Researcher: The binder, an antibody Fv, covers a helical face and neighbouring strands of an AAA family ATPase from the Terrabacteria group.

Target: MSHGESFFRIAESQFRGNGLYFLDEPEAALSPQRQLALLRKICMCVKNGAQFFIVTHSPILLGIPYAQILSFDEDGIHVTEYEDTDSYLVTSLFINRREYILKQILEDEQSYN

Starting binder: VH: QVQLVQSGAEVKKPGSSVKVSCKASGGDVVDVRTSWVRQAPGQGLEWMGWIFVLTGKTNYAQKFQGRVIITADESSNTAYMELNSLKSEDTAVYYCAKMMVKFKAEGENVKLTKSYIWGQGTMVTVSS VL: DIVLTQTPLSLPVSLGDQASISCRSSQSTVDIFGNNPFHWYLQKPGQSPKLLIYKASIRYSGVPDRFSGSGSGTDFTLKISRVEAEDLGVYFCSQKQRGHRTTFGAGTKLELK

Predicted complex (target, then binder):
């Protein structure tokens, strides 16, 4: 059983409605459908009073409603909107503009102008 | 190198509508978000709203809700702002401002670069 | 909505003077990490606004060191250590709220005596 599948099984059995939970890349090795199931479980626990601190690169988990998203850059830690996260931007643009993005990253590259 | 080019100045009668365009050109960028800001003669800047290009999601300032329509054509990197039921108070320079992105391979990595650029402005005069 | 109040509305200077422009916000714009979605723009005659300072204190690329921003809570200040001719124009403060809703101050005109 992969690490991600083992974590998902533990989450289903261990999460309670009033706990405090720290999750580090809980999406690891989870399919998109499994990530949605995890998101659903987290949301249900939050409704019952649980708190979650989640470190993630998943555009699905970053989409948890009413969550505060923290971003790290050279200027420090700051609050950001979901649609401004690099995870959202990269994923959404690649899905919707795949051919254009591939052209940009696979073209021979003139690092000078 | 990337420039935003807006459509030309317009003279309109009260009660009519205006549609201003804003196109990104001169670079290999992807349009993400376009905001519209206006400036009446001798006055400050007034935010009107924005569009998130991929989803078509819009957010309008309360003052313009019901009169403004912001749209985008992602294939041409062009956004539009239409203001209906024009009044003399709508006489202003209308600016677009875009957040755009470019992807660049750098060694073994790919970098996302963000640009924030304003258009030259479009004068809309509303007079009888 | 947040209201931004700039003072002064007009600031006559001689070249080489130090200049100071204030902006007061009706509500605090500082996030829980001390970051400010507060910005300064310069608009020269006949031109579009250009970003000078973002996040209250960070100079945008290409902005000279003579420009500095500071402030916290509801009070923000832009300073120019030595005014040059190209610094003349109208300065606007700006604040972004949740969902990228934006408010601008009325502007401060920096002009020669």
């Amino acid at each position: 059983m992969s690490h991600g599948e083992s974590f998902f099984r533990i989450a289903e059995s261990q999460f309670r409605g009033n706990g405090l939970y720290f999750l580090d890349e809980p999406e690891a090795a989870l399919s998109p459908q499994r990530q949605l199931a995890l998101l659903r479980k987290i949301c249900m626990c939050v409704k019952n009073g649980a708190q979650f601190f989640i470190v993630t690169h998943s555009p699905i988990l970053l989409g948890i409603p009413y969550a505060q998203i923290l971003s790290f850059d050279e200027d420090g830690i700051h609050v950001t909107e979901y649609e401004d996260t690099d995870s959202y931007l990269v994923t959404s643009l690649f899905i919707n503009r795949r051919e254009y993005i591939l052209k940009q990253i696979l073209e021979d590259e003139q690092s000078y102008n | 190198q990337v420039q935003l080019v807006q459509s030309g100045a317009e003279v309109k009668k009260p009660g009519s509508s205006v549609k201003v365009s804003c196109k990104a050109s001169g670079g290999d960028v992807v349009d993400v978000r376009t905001s519209w800001v206006r400036q009446a003669p001798g006055q400050g800047l007034e935010w009107m709203g924005w569009i998130f290009v991929l989803t078509g999601k819009t957010n309008y300032a309360q003052k313009f809700q019901g009169r403004v329509i912001i749209t985008a054509d992602e294939s041409s990197n062009t956004a539009y702002m239409e203001l209906n039921s024009l009044k003399s108070e709508d006489t202003a320079v209308y600016y677009c401002a875009k957040m755009m992105v470019k992807f660049k391979a750098e060694g073994e990595n790919v970098k996302l670069t963000k640009s924030y650029i304003w258009g030259q402005g479009t004068m809309v005069t509303v007079s009888s | 909505d947040i209201v931004l109040t700039q003072t002064p509305l007009s600031l006559p200077v001689s070249l080489g003077d130090q200049a100071s422009i204030s902006c007061r916000s009706s509500q605090s714009t500082v996030d829980i990490f001390g970051n400010n979605p507060f910005h300064w723009y310069l608009q020269k005659p006949g031109q579009s606004p250009k970003l000078l300072i973002y996040k209250a204190s960070i100079r945008y690329s290409g902005v000279p060191d003579r420009f500095s921003g500071s402030g916290s809570g509801t009070d923000f200040t832009l300073k120019i250590s030595r005014v040059e001719a190209e610094d003349l124009g109208v300065y606007f403060c700006s604040q972004k709220q949740r969902g990228h809703r934006t408010t601008f101050g009325a502007g401060t005109k920096l002009e020669l005596k």

Modeller: All structures and binding outcomes here are computed, not measured. Numbering is sequential along each chain. HC and LC mark the binder's heavy and light chains; untagged residues are the target's.

Researcher: True or false: HC F103H with LC F33A and N35S would boost affinity.

Modeller: False; predicted affinity stays about level. In CDR-H3, histidine keeps L93 and I101 but loses V90 and a backbone hydrogen bond to Q104. In CDR-L1, alanine trades L70 for H78, and serine drops the bond to I77's backbone. New contacts elsewhere may compensate.

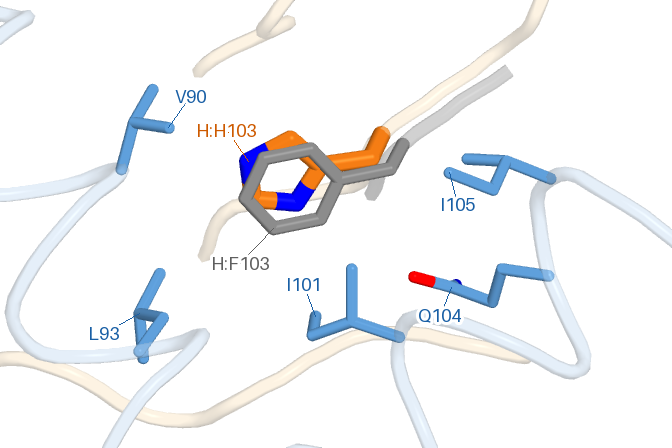
HC F103H near V90, L93 and I101, with the old side chain gray, the new orange and target residues blue. Only one of the repeated predictions is pictured each time, with dashes for its possible hydrogen bonds; a bond that most other predictions lack is treated as absent in the text.

Researcher: Are HC D28N, V53T and L112I with LC H100R affinity-enhancing or affinity-reducing?

Modeller: Expected to be neither. Asparagine removes a negative charge near E107 and arginine forms a salt bridge with D84, but LC G99 loses its bond to E81. The start remains the running best.

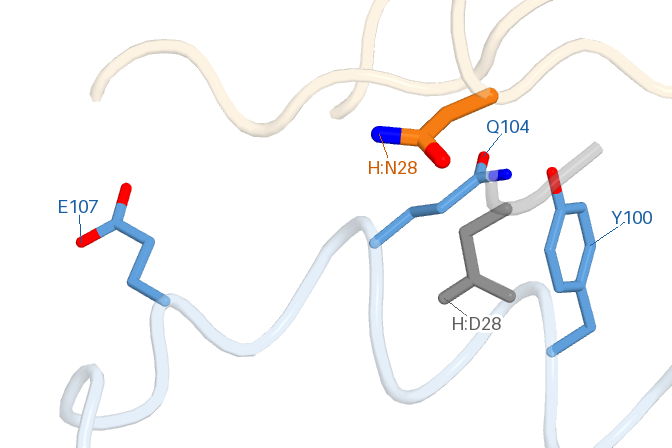
HC D28N with Y100, Q104 and E107.

Researcher: Would HC V30I with LC F33V tighten or loosen the grip?

Modeller: Tighten it, by prediction, making this the running best. In CDR-H1, the longer isoleucine reaches I101 as well as Y100, plausibly burying more hydrophobic surface. Valine still covers L70 and I77, though neither mutation is isolated.

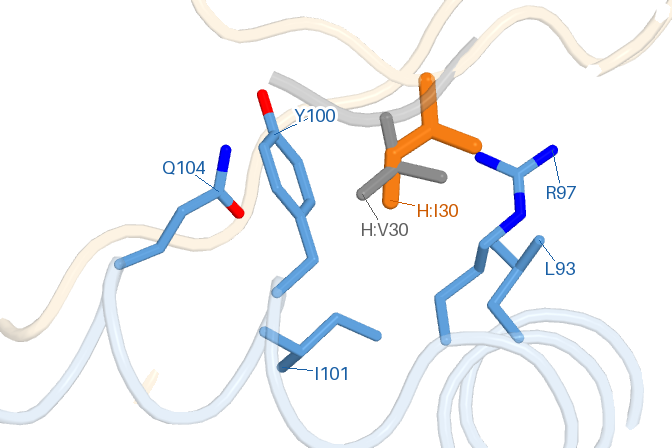
HC V30I with L93, Y100 and I101.

Researcher: True or false: HC D28S and K102R with LC Y54R would raise affinity.

Modeller: False; modelled affinity barely moves. Serine keeps the backbone bond to Q104, which HC R102 only grazes. The framework tyrosine's hydrogen bond to D75 becomes a salt bridge, apparently with little net benefit.

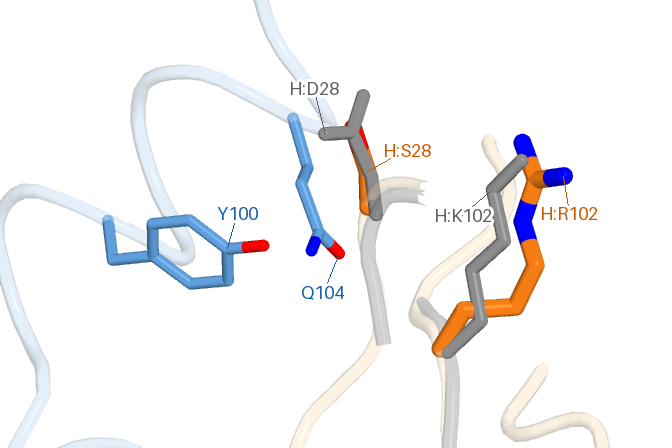
HC D28S and K102R with Y100 and Q104.

Researcher: Is HC F103H with LC Y54N enhancing or reducing?

Modeller: Expected to be strongly reducing. Histidine retains only I101, and asparagine lets go of D75. The earlier histidine variant held level while keeping L93, so that contact may matter.

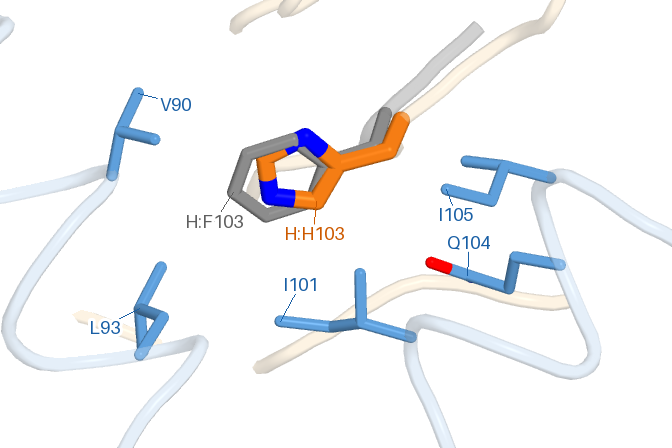
HC F103H with V90, L93, I101 and Q104.

Researcher: Would HC F103V and G107R with LC K55E tighten or loosen binding?

Modeller: Loosen it, in the prediction. Valine also retains only I101, probably being too short to span the patch. Glutamate withdraws from H78, and arginine finds no steady partner.

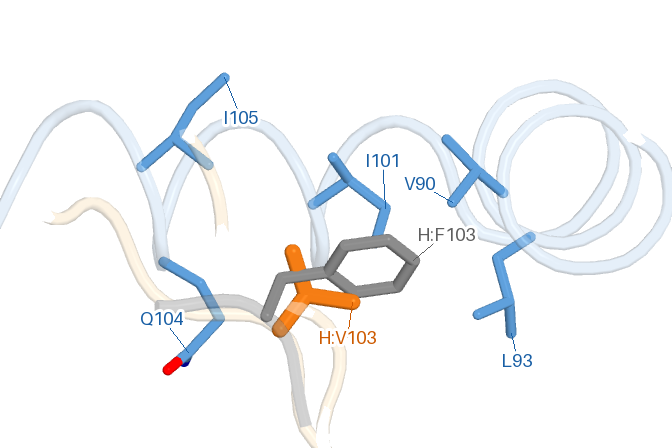
HC F103V with V90, L93 and I101.

Researcher: True or false: LC Y54K and I58V would improve affinity.

Modeller: False; computed affinity is about unchanged. Both positions largely release D75, while LC K55 in CDR-L2 bridges to it, perhaps offsetting the loss.

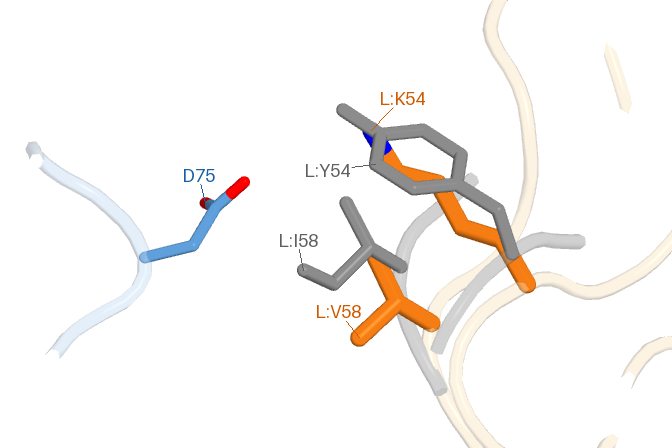
LC Y54K and I58V with D75.

Researcher: Do HC F52L and A105S with LC D31N and Y54L enhance or reduce affinity?

Modeller: Neither is expected. In CDR-H2, leucine rests against E83 as phenylalanine does, and serine only brushes I105. The LC mutations give up V79 and D75, while LC N35 gains backbone bonds to I77 and V79.

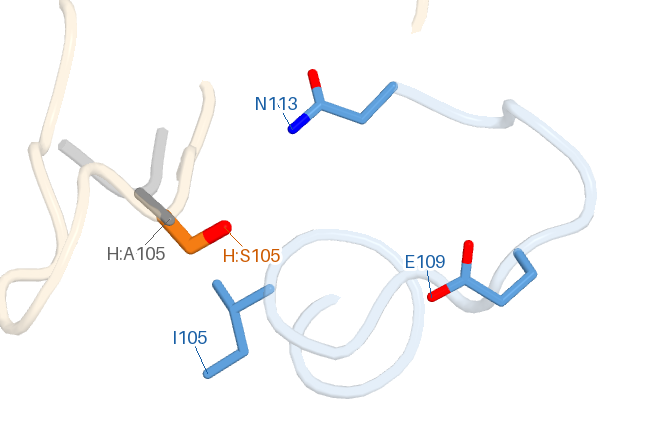
HC A105S with I105 and E109.

Researcher: Would HC F52L and M99K with LC Y54N tighten or loosen the hold?

Modeller: They are predicted to tighten it, and become the running best. Leucine keeps E83 and asparagine releases D75. Lysine replaces a marginal L89 contact in CDR-H3 with a salt bridge to D84. Charge pairing with this acidic stretch is the likeliest explanation, though lysine never appears alone.

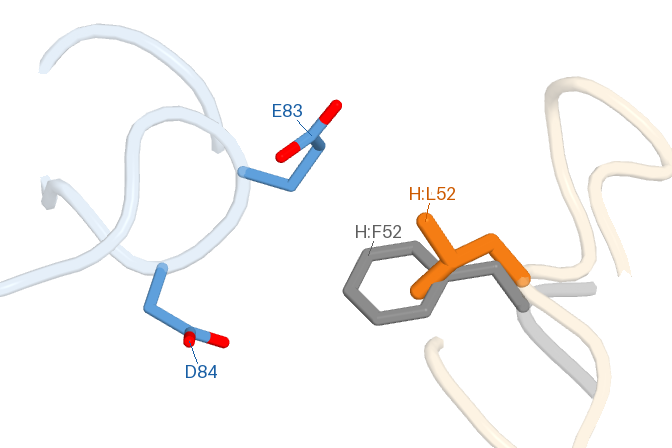
HC F52L with E83 and D84.

Researcher: True or false: HC L52F, F103Y and K114R with LC I32V would boost affinity.

Modeller: False; predicted affinity falls sharply. The old residues engage E83, the hydrophobic patch, D86 and Q68 respectively. The variant has no reliable modelled placement, so contacts cannot identify the cause.

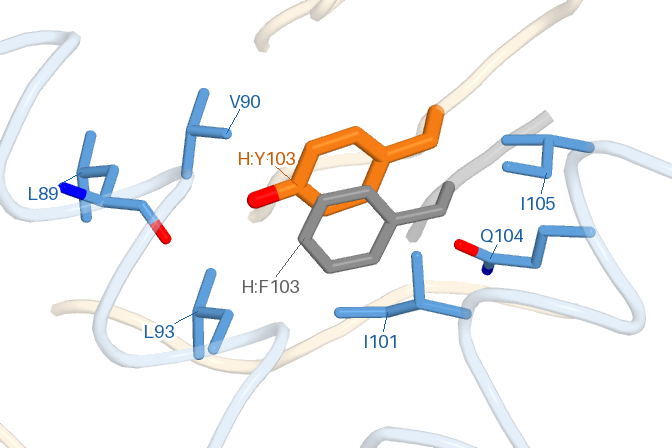
HC F103Y with V90, L93 and I101.

Researcher: Are HC D28N, L54R and K102R with LC Q97T enhancing or reducing?

Modeller: Expected to be reducing. HC L54 lies against S92, L93 and N96, whereas arginine keeps only N96; a charged side chain probably suits this uncharged surface poorly. The other mutations change few contacts.

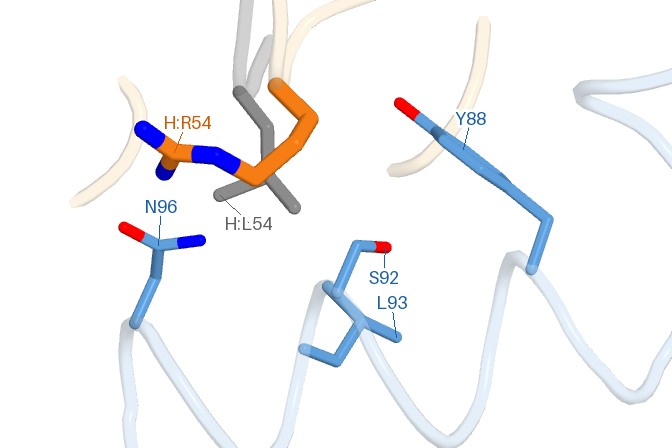
HC L54R with S92, L93 and N96.

Researcher: Would HC D28N, V29G and T113I with LC F38L tighten or loosen the grip?

Modeller: Tighten it, as modelled, giving a new running best. HC N28's backbone bonds to Y100 as well as Q104, perhaps helped by the flexible glycine beside it. The other two positions make no steady contact. Asparagine also appears in variants without gains, so it cannot take sole credit.

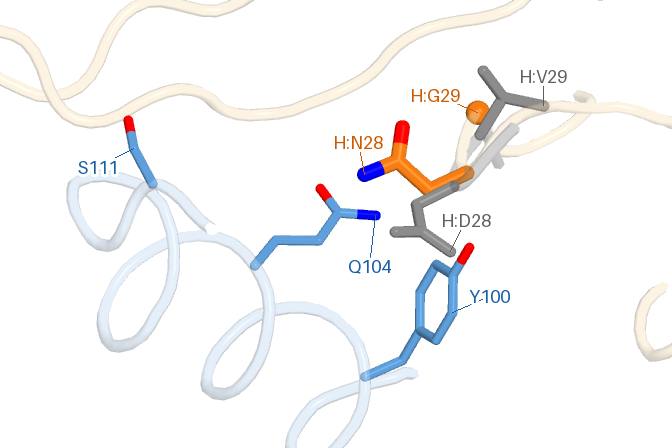
HC D28N and V29G with Y100 and Q104.

Researcher: True or false: HC N28V with LC D31L would strengthen binding.

Modeller: False; predicted affinity goes down. Valine loses the backbone bond to Q104, possibly because its branching alters the loop. Leucine, though more hydrophobic than aspartate, makes less contact with V79.

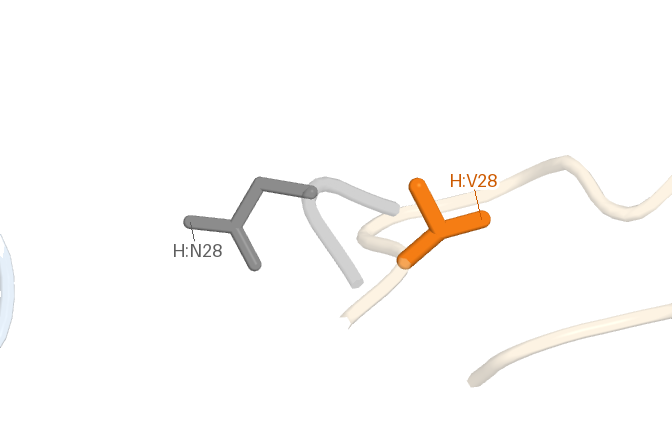
HC N28V, with the old binder laid onto the new pose.

Researcher: Are HC I30L, F103Y, K104G and A105D enhancing or reducing?

Modeller: Expected to be strongly reducing. Leucine adds L93, and glycine loses a faint D108 contact. Tyrosine bonds to V90's backbone and reaches I105 but gives up L93 and Q104. Aspartate lands near E109, where repulsion may contribute.

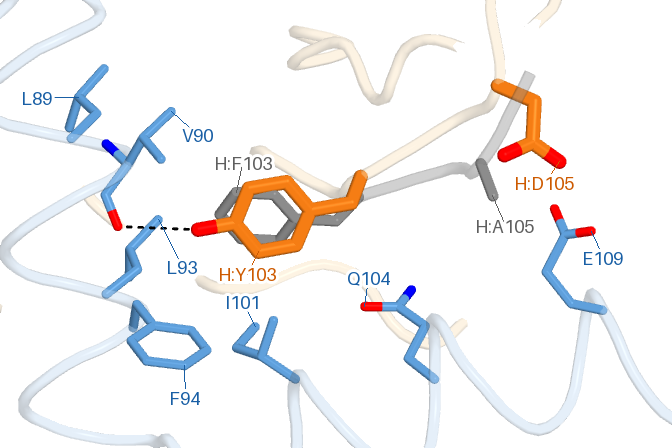
HC F103Y and A105D with V90, L93 and E109.

Researcher: Would HC I30M and K104P with LC I58L tighten or loosen binding?

Modeller: Loosen it, by prediction. Methionine adds L93 and R97, and leucine keeps D75, but proline leaves D108 and may distort CDR-H3. HC L112 loses L89, and HC K57 loses its bridge to E83.

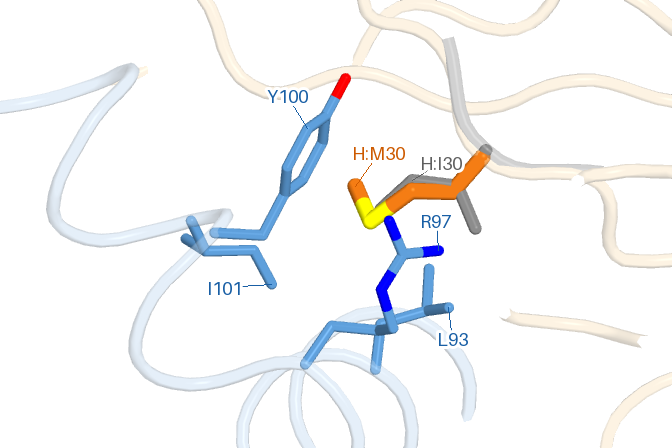
HC I30M with L93, R97, Y100 and I101.

Researcher: True or false: HC L54I, A105L and K114R would raise affinity.

Modeller: False; predicted affinity stays about level. Isoleucine exchanges N96 for L93, leucine settles against I105 and D108, and arginine keeps the D86 bridge while bonding to D84's backbone. Losing HC K57's bridge to E83 may cancel those gains.

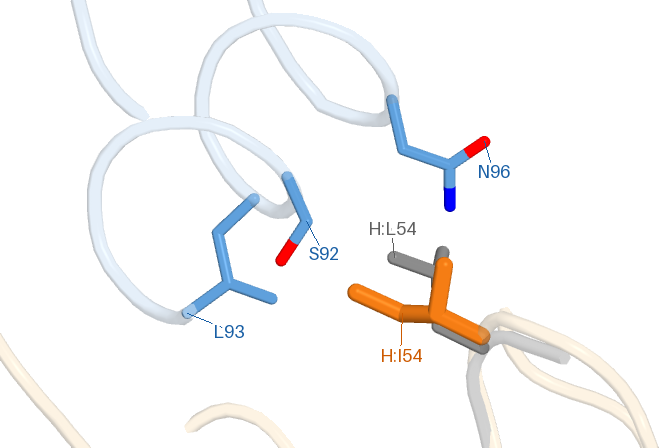
HC L54I with S92, L93 and N96.

Researcher: Which design comes out best overall?

Modeller: The one carrying HC D28N, V29G, V30I, F52L, M99K and T113I with LC F33V, F38L and Y54N. Its predicted binding is far better than the start's, with a confidently modelled interface.

Final binder: VH: QVQLVQSGAEVKKPGSSVKVSCKASGGNGIDVRTSWVRQAPGQGLEWMGWILVLTGKTNYAQKFQGRVIITADESSNTAYMELNSLKSEDTAVYYCAKKMVKFKAEGENVKLIKSYIWGQGTMVTVSS VL: DIVLTQTPLSLPVSLGDQASISCRSSQSTVDIVGNNPLHWYLQKPGQSPKLLINKASIRYSGVPDRFSGSGSGTDFTLKISRVEAEDLGVYFCSQKQRGHRTTFGAGTKLELK

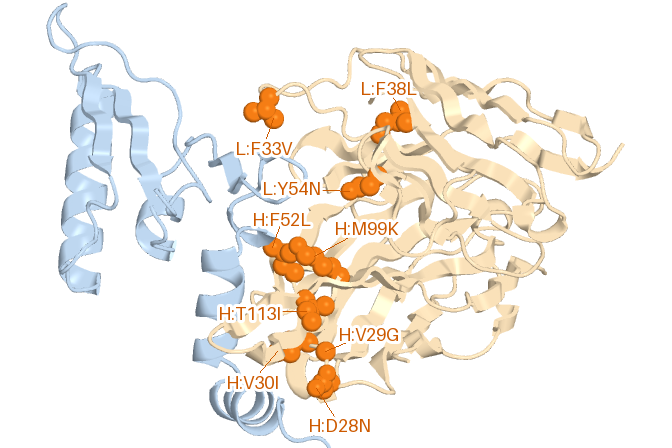
The final complex, target pale blue and binder pale orange, with side chains that differ from the start as orange spheres.

Researcher: What does this target want from a binder?

Modeller: The predictions favor hydrophobic side chains on the helical face: HC F103 across V90, L93 and I101, HC I30 against Y100 and I101, and leucine or isoleucine at HC 54. They favor positive charges along the acidic stretch, with HC K57 at E83, HC R33 and K99 at D84, and HC K114 at D86. HC N28's backbone holds Y100 and Q104, while a modest hydrophobic residue, LC V33, suffices on the strands.

Since mutations come in groups, the cautions are inferences: avoid replacing HC F103, putting arginine at HC 54 or valine at HC 28, or placing an acid near E109. Extra contacts alone do not guarantee better predicted binding.